Tuning a minibinder against a Janibacter melonis SCP domain

The target is an SCP domain-containing protein from Janibacter melonis.

Target sequence: MYGPATINWTMSSRARDTARAVIYDAKTCDKRGLVWRSTRDKTLLSLGLVTPSQAWATPDNRSGSPSYKRYADTVRALQTRPRTYRWNGATYSVWPRVAYDNTSGAWDEAVRSGLISRSDARQMQSSFGYYVGYRVYVTDGGRLAYAFAGE

Starting minibinder: MEELTEEQKKQFKEFKKQLKEILKKALKAPKKERHKYFQELYFLYGDYLIENVGFAEPATEIGKNIKEILKNADAIEKFLKKLDK

The two are predicted to dock like this:
Amino acid sequence: MYGPATINWTMSSRARDTARAVIYDAKTCDKRGLVWRSTRDKTLLSLGLVTPSQAWATPDNRSGSPSYKRYADTVRALQTRPRTYRWNGATYSVWPRVAYDNTSGAWDEAVRSGLISRSDARQMQSSFGYYVGYRVYVTDGGRLAYAFAGE
Amino acid sequence: MEELTEEQKKQFKEFKKQLKEILKKALKAPKKERHKYFQELYFLYGDYLIENVGFAEPATEIGKNIKEILKNADAIEKFLKKLDK
């Protein structure tokens, strides 16, 4: 069983601390902590115009569902094994690693975490050929850079 | 915010140029390799928004279209034509 900082020796201590703080806040539904960090870090939470307060308050309370899908997906992603990725001089830890690693093992891990169903994985592979689901990125300096679904 | 500064206009023009270049590479790449170029799109887009926090609206509208272009090569080609306008 994986955790956000338990196995990746290439992840910086600051990135590990951030991942642990974020998964804790998501597990406890600490909206204030997540909004504070997303505001401070200028986290990309959507490809649309949403505030951190909007992003961390799920839109569908009327269905009787928990309105915390982003919270649950954050936990599920951060329980997977991350992959380190370099972009434009910066180093990122990426969860789930299938967001970068398009291998059968990476897909299986995303399914085992509950982040996507096997049916969802097959649909993504058939329709796109790659993962378009929820993802979390943290820089090696500890900035929460991204927490959104890619599509 | 109603008018872009000259520096904001230059930054947005450069962002669009880099976006076009990545999309052209993605279109030419084998289907199984396209995910790497779309990852570059998300980083390019995020970097632009971070540097232009008070001037993000035009890039956000482009970002909404990126979701559509992830579907297939025809979508990429249609979006490239939009960027040339």

Every structure here is computed, and every gain, loss or tie is an estimate, with nothing measured.

The first variant is E57K, and predicted affinity for the target is essentially unchanged. Position 57, in the binder's third helix, makes no lasting target contact as glutamate or lysine, which probably explains why reversing its charge matters so little. The starting sequence remains the working design.

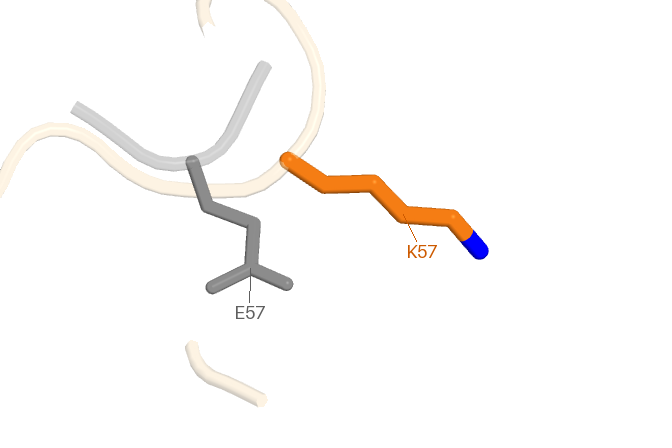
E57K with the old binder overlaid on the new pose, old side chain gray and new orange; target residues would be blue, but none is close enough to draw. Only one of the repeated predictions is pictured each time, with dashes for its possible hydrogen bonds; some don't hold up in repeat predictions, and the text doesn't count them.

Between the working design and I50Y, in the second helix, the better predicted binder is the variant. Isoleucine only grazes the target's K42 and R143, while tyrosine rests against both. An aromatic ring suits these long, positively charged side chains, and that apparently outweighs the loss of hydrogen bonds from binder Q39 and Y42 to the target backbone. I50Y joins the working design.

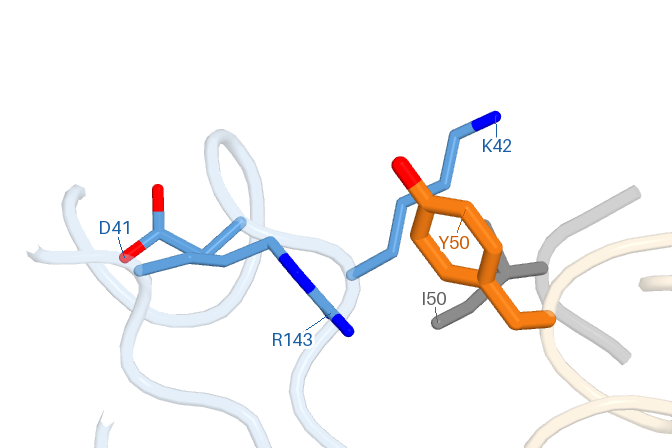
I50Y with target D41, K42 and R143.

Next is the binder carrying Q39N, which roughly matches the working design in modelled binding. In the second helix, glutamine hydrogen bonds to target R135 and Y137. The shorter asparagine gives up those bonds for one to the backbone of target A99, and stays against target Y100. It looks like an even trade, and Q39 stays.

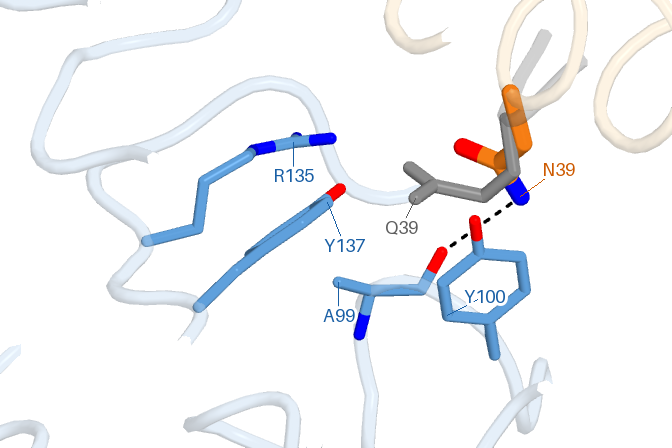
Q39N with target A99, Y100, R135 and Y137.

The calculations indicate that E40L strongly disfavors complex formation. The second-helix glutamate lies against target W87, and leucine might seem a natural partner for a tryptophan. Yet the variant has no reliably predicted placement on the target, so there are no new contacts to explain the drop. E40 stays.

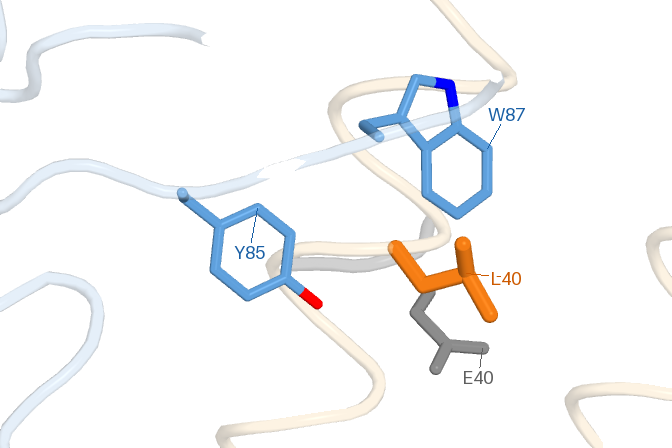
E40L overlaid on the earlier design's pose, with target Y85 and W87.

With L70V, affinity will probably increase. Leucine in the third helix leans on target Y130, whereas valine hydrogen bonds to it through the binder's backbone. The smaller side chain may let the helix settle differently. Binder Q39 and Y42 also regain their bonds to the target backbone, though some packing is lost elsewhere. The working design is now I50Y+L70V.

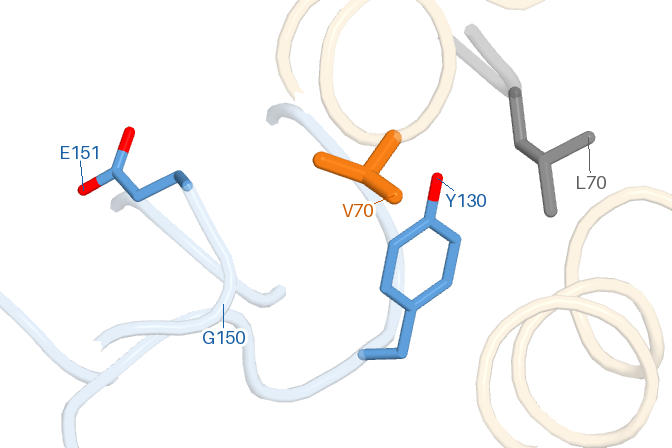
L70V with the old binder overlaid on the new pose, beside target Y130, G150 and E151.

H35I leaves the binder's predicted potency about where it was. Histidine and isoleucine both sit against target Y130 from the second helix, so this contact does not seem to need a ring or a polar group. The change is not kept.

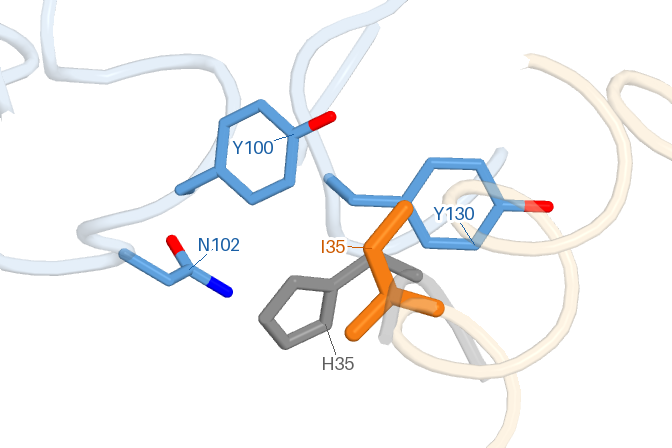
H35I with target Y100, N102 and Y130.

After F43Y, predicted affinity is reduced. This second-helix phenylalanine nestles among target Y85, W87, Y92, Y137 and Y146. Tyrosine keeps only Y92 from that cluster and picks up target A145, while binder D47 loses its hydrogen bond to W87. The aromatic pocket probably cannot house the extra hydroxyl without displacing the ring. F43 stays.

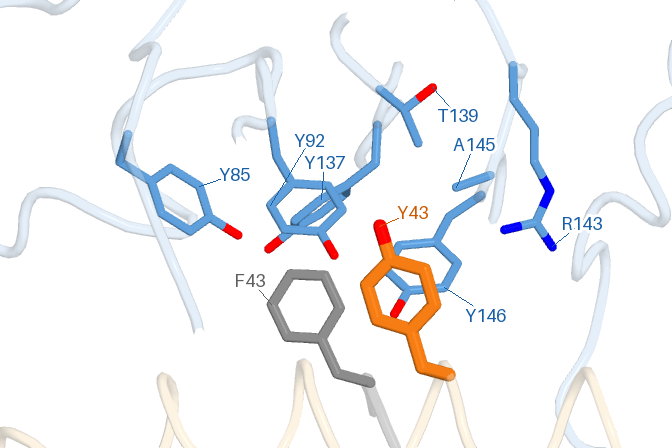
F43Y with target Y85, Y92, Y137, Y146 and their neighbors.

Of the working design and Y50D, the working design is expected to bind better. A negative charge near target K42 and R143 sounds attractive, but the short aspartate hardly reaches them, much like the original isoleucine. Tyrosine's reach and broad face appear to count for more, and it is retained.

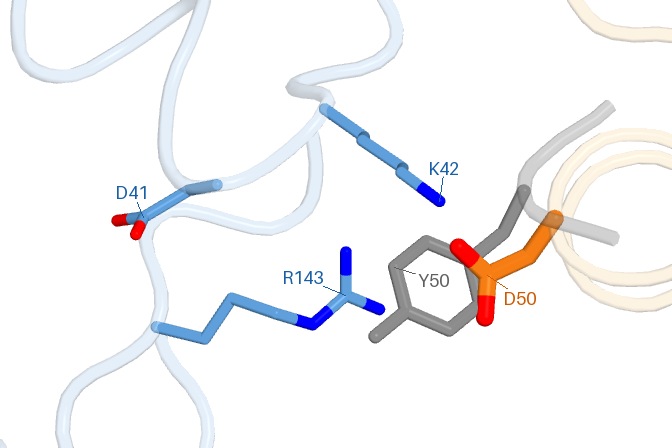
Y50D with target D41, K42 and R143.

The binder carrying G63Y falls far short of the working design in modelled binding. Glycine in the third helix only skims target L47, while tyrosine presses on target L47 and G48. The added contact does not explain the result, though a bulky ring may crowd a spot where the helix passes close to the target's loop. G63 stays.

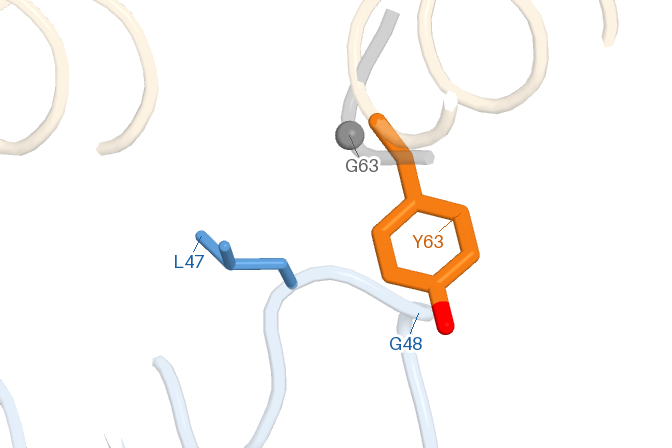
G63Y with target L47 and G48.

D47E comes out of the calculations as neutral toward complex formation. The second-helix aspartate hydrogen bonds to target W87. The longer glutamate lies against W87 instead, hydrogen bonds to target Y92 and Y146, and forms a salt bridge with target R143, while binder E40 loses touch with W87. A richer polar network need not help, perhaps because those groups must shed water to form it. D47 stays.

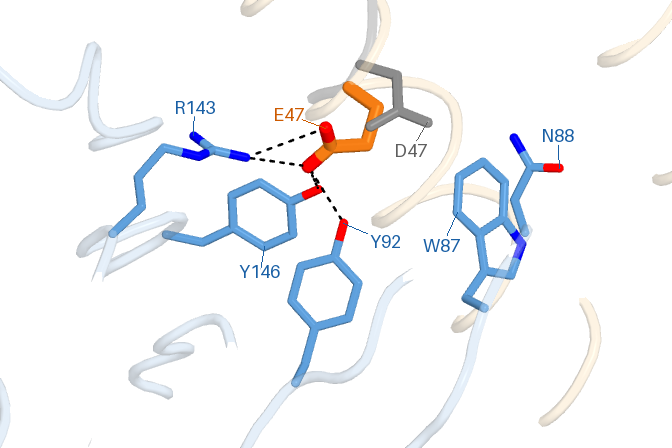
D47E with target W87, N88, Y92, R143 and Y146.

With F43L, affinity is likely to decrease. Leucine still touches target Y85, W87, Y92 and Y137, but misses Y146. The hydrogen bond from binder D47 to target W87 also goes, as does a salt bridge from binder K71 to target E151. Together with F43Y, this suggests a pocket closely fitted to phenylalanine, which is retained.

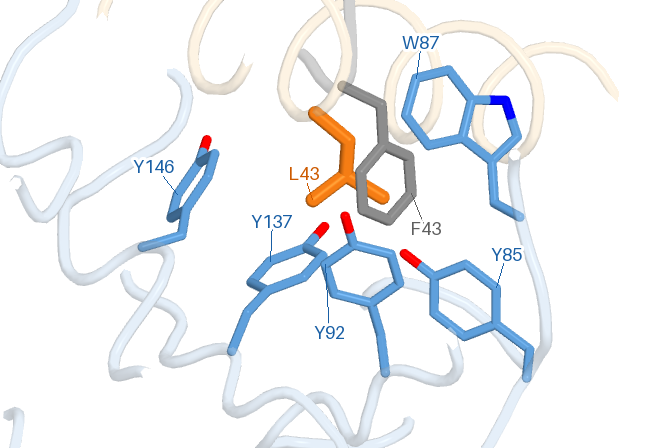
F43L with target Y85, W87, Y92, Y137 and Y146.

L44E makes the binder less potent in the predictions. The second-helix leucine merely brushes target W87, and glutamate holds no contact at all. Next door, however, binder F43 comes away from target Y85 and W87, and binder K36 and Y37 meet W87 instead. A charge here may shift how the helix sits at the pocket's rim. The leucine stays.

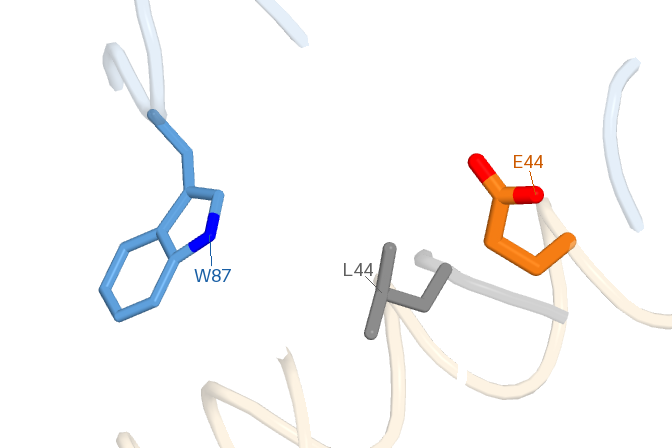
Binder L44E with target W87.

Computed affinity after K31Y is about the same. Lysine in the second helix rests on target F128, and tyrosine only just reaches it. Placing one aromatic residue near another does not guarantee stacking, and this contact seems to carry little weight. The change is not kept.

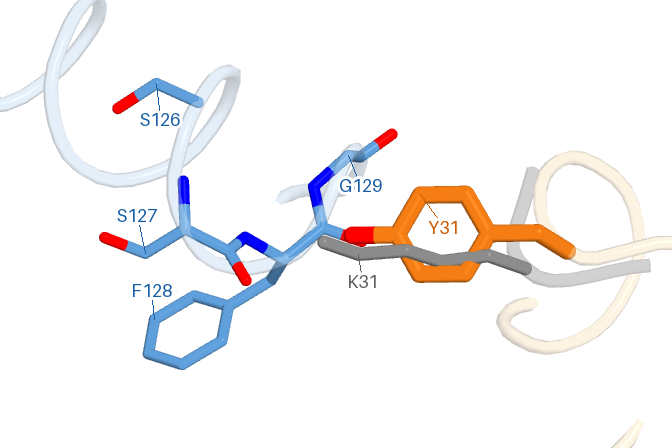
K31Y with target S126, S127, F128 and G129.

E40L comes up again, now on the design containing L70V, and the working design is by far the better predicted binder. Glutamate's contact with target W87 once more gives way to a complex too uncertain to interpret. The cause remains unclear, but the penalty holds in both backgrounds, and E40 stays.

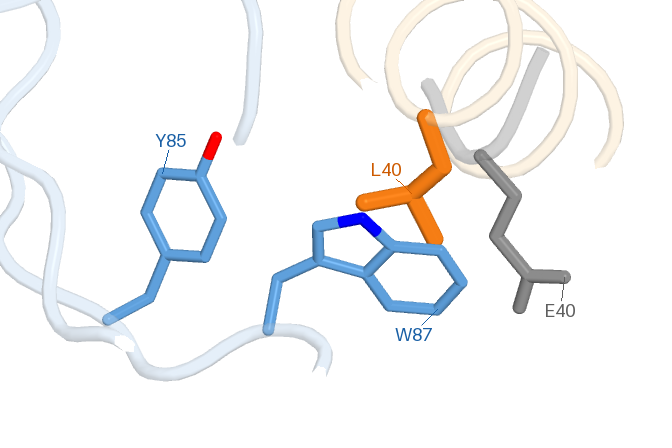
E40L with target Y85 and W87.

The binder carrying Y42L underperforms the working design in computed binding. From the second helix, tyrosine spans target L47, F148 and G150 and hydrogen bonds to the G150 backbone. Leucine keeps F148 and makes a backbone hydrogen bond to target Y146, but loses L47 and G150. This site seems to reward tyrosine's length and polar tip, so Y42 stays.

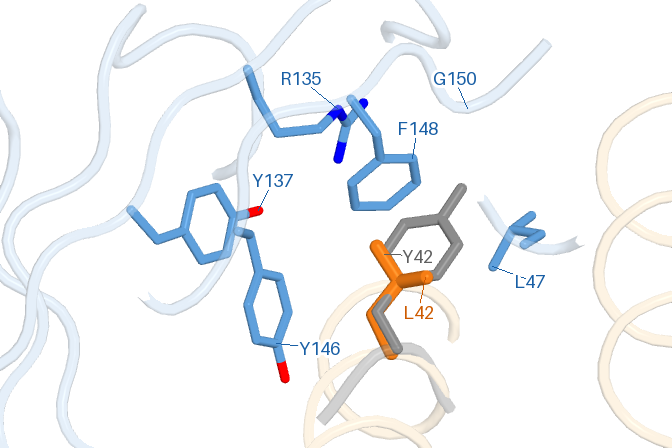
Y42L with target L47, R135, Y137, Y146, F148 and G150.

Q39N also returns, and the calculations indicate that it favors complex formation. In this background, glutamine hydrogen bonds to target Y137 and the A99 backbone. Asparagine keeps the A99 bond and settles against target Y100, which binder F43 now touches too. The same change was neutral before L70V, perhaps because glutamine then had a bond to target R135 to lose. The working design becomes Q39N+I50Y+L70V.

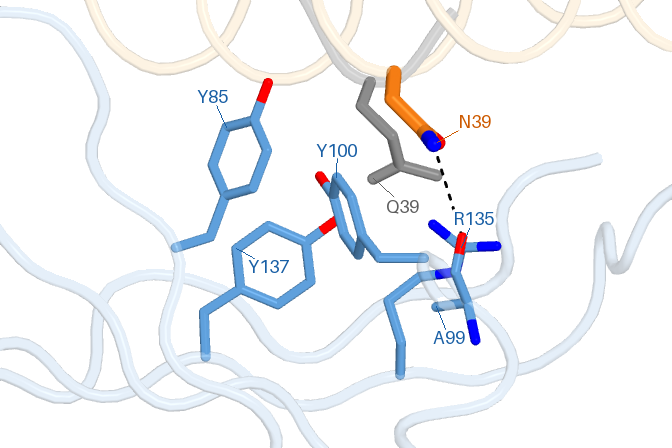
Q39N with target Y85, A99, Y100, R135 and Y137.

With E40D, affinity will probably stay put. Aspartate preserves the contact with target W87 and adds a hydrogen bond to target Y85, for no clear gain. Since both acids are tolerated and leucine is not, charge or polarity seems more important here than length. E40 stays.

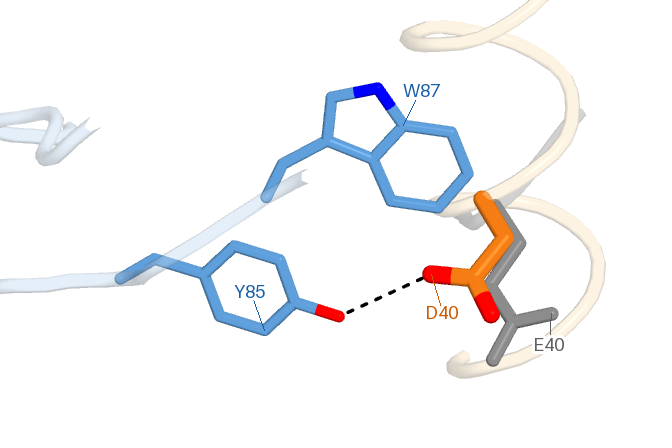
E40D with target Y85 and W87.

T60K renders the binder less potent, by the same estimates. Threonine in the third helix lightly touches target L47 and L49. Lysine lies against target L49, but binder Y42 loses target G150, F43 loses its backbone bond to target Y146, and V70 trades target E151 for V132. The long, charged side chain may nudge the binder away from more valuable contacts. T60 stays.

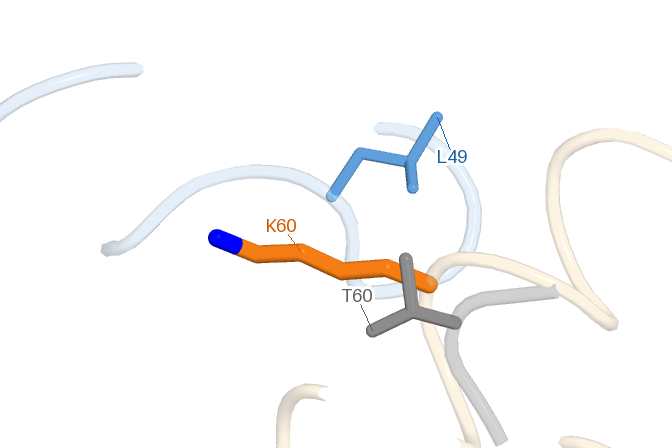
T60K with target L49.

The best design overall is Q39N+I50Y+L70V. It is predicted to bind far better than the starting design, and its interface is modelled with confidence.

Final sequence: MEELTEEQKKQFKEFKKQLKEILKKALKAPKKERHKYFNELYFLYGDYLYENVGFAEPATEIGKNIKEIVKNADAIEKFLKKLDK

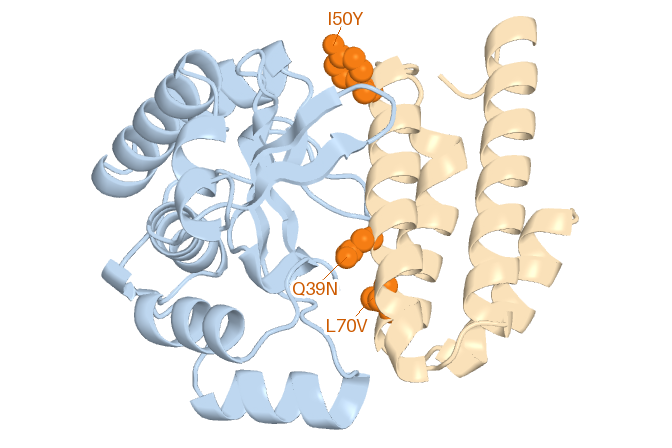
The whole final complex, with the target pale blue, the binder pale orange and the side chains that differ from the start as orange spheres.

The predictions favor an interface carried by aromatic residues on the binder's second helix. They prefer phenylalanine at 43 for the target pocket of Y85, W87, Y92, Y137 and Y146, tyrosine at 42 to span target L47, F148 and G150, and tyrosine at 50 against target K42 and R143. Around that core, they favor valine at binder position 70 near target Y130 and, with that valine present, asparagine at 39 beside target A99 and Y100. Either acid serves at binder positions 40 and 47 near target W87, while 31, 35 and 57 tolerate the swaps tried.

The changes to avoid, on these predictions, are leucine at binder position 40, 42 or 43, an added hydroxyl at 43, and an acid at 44 or 50. Where the third helix passes the target's L47 to L49 loop, they favor keeping the small T60 and G63 over a long lysine or a bulky tyrosine.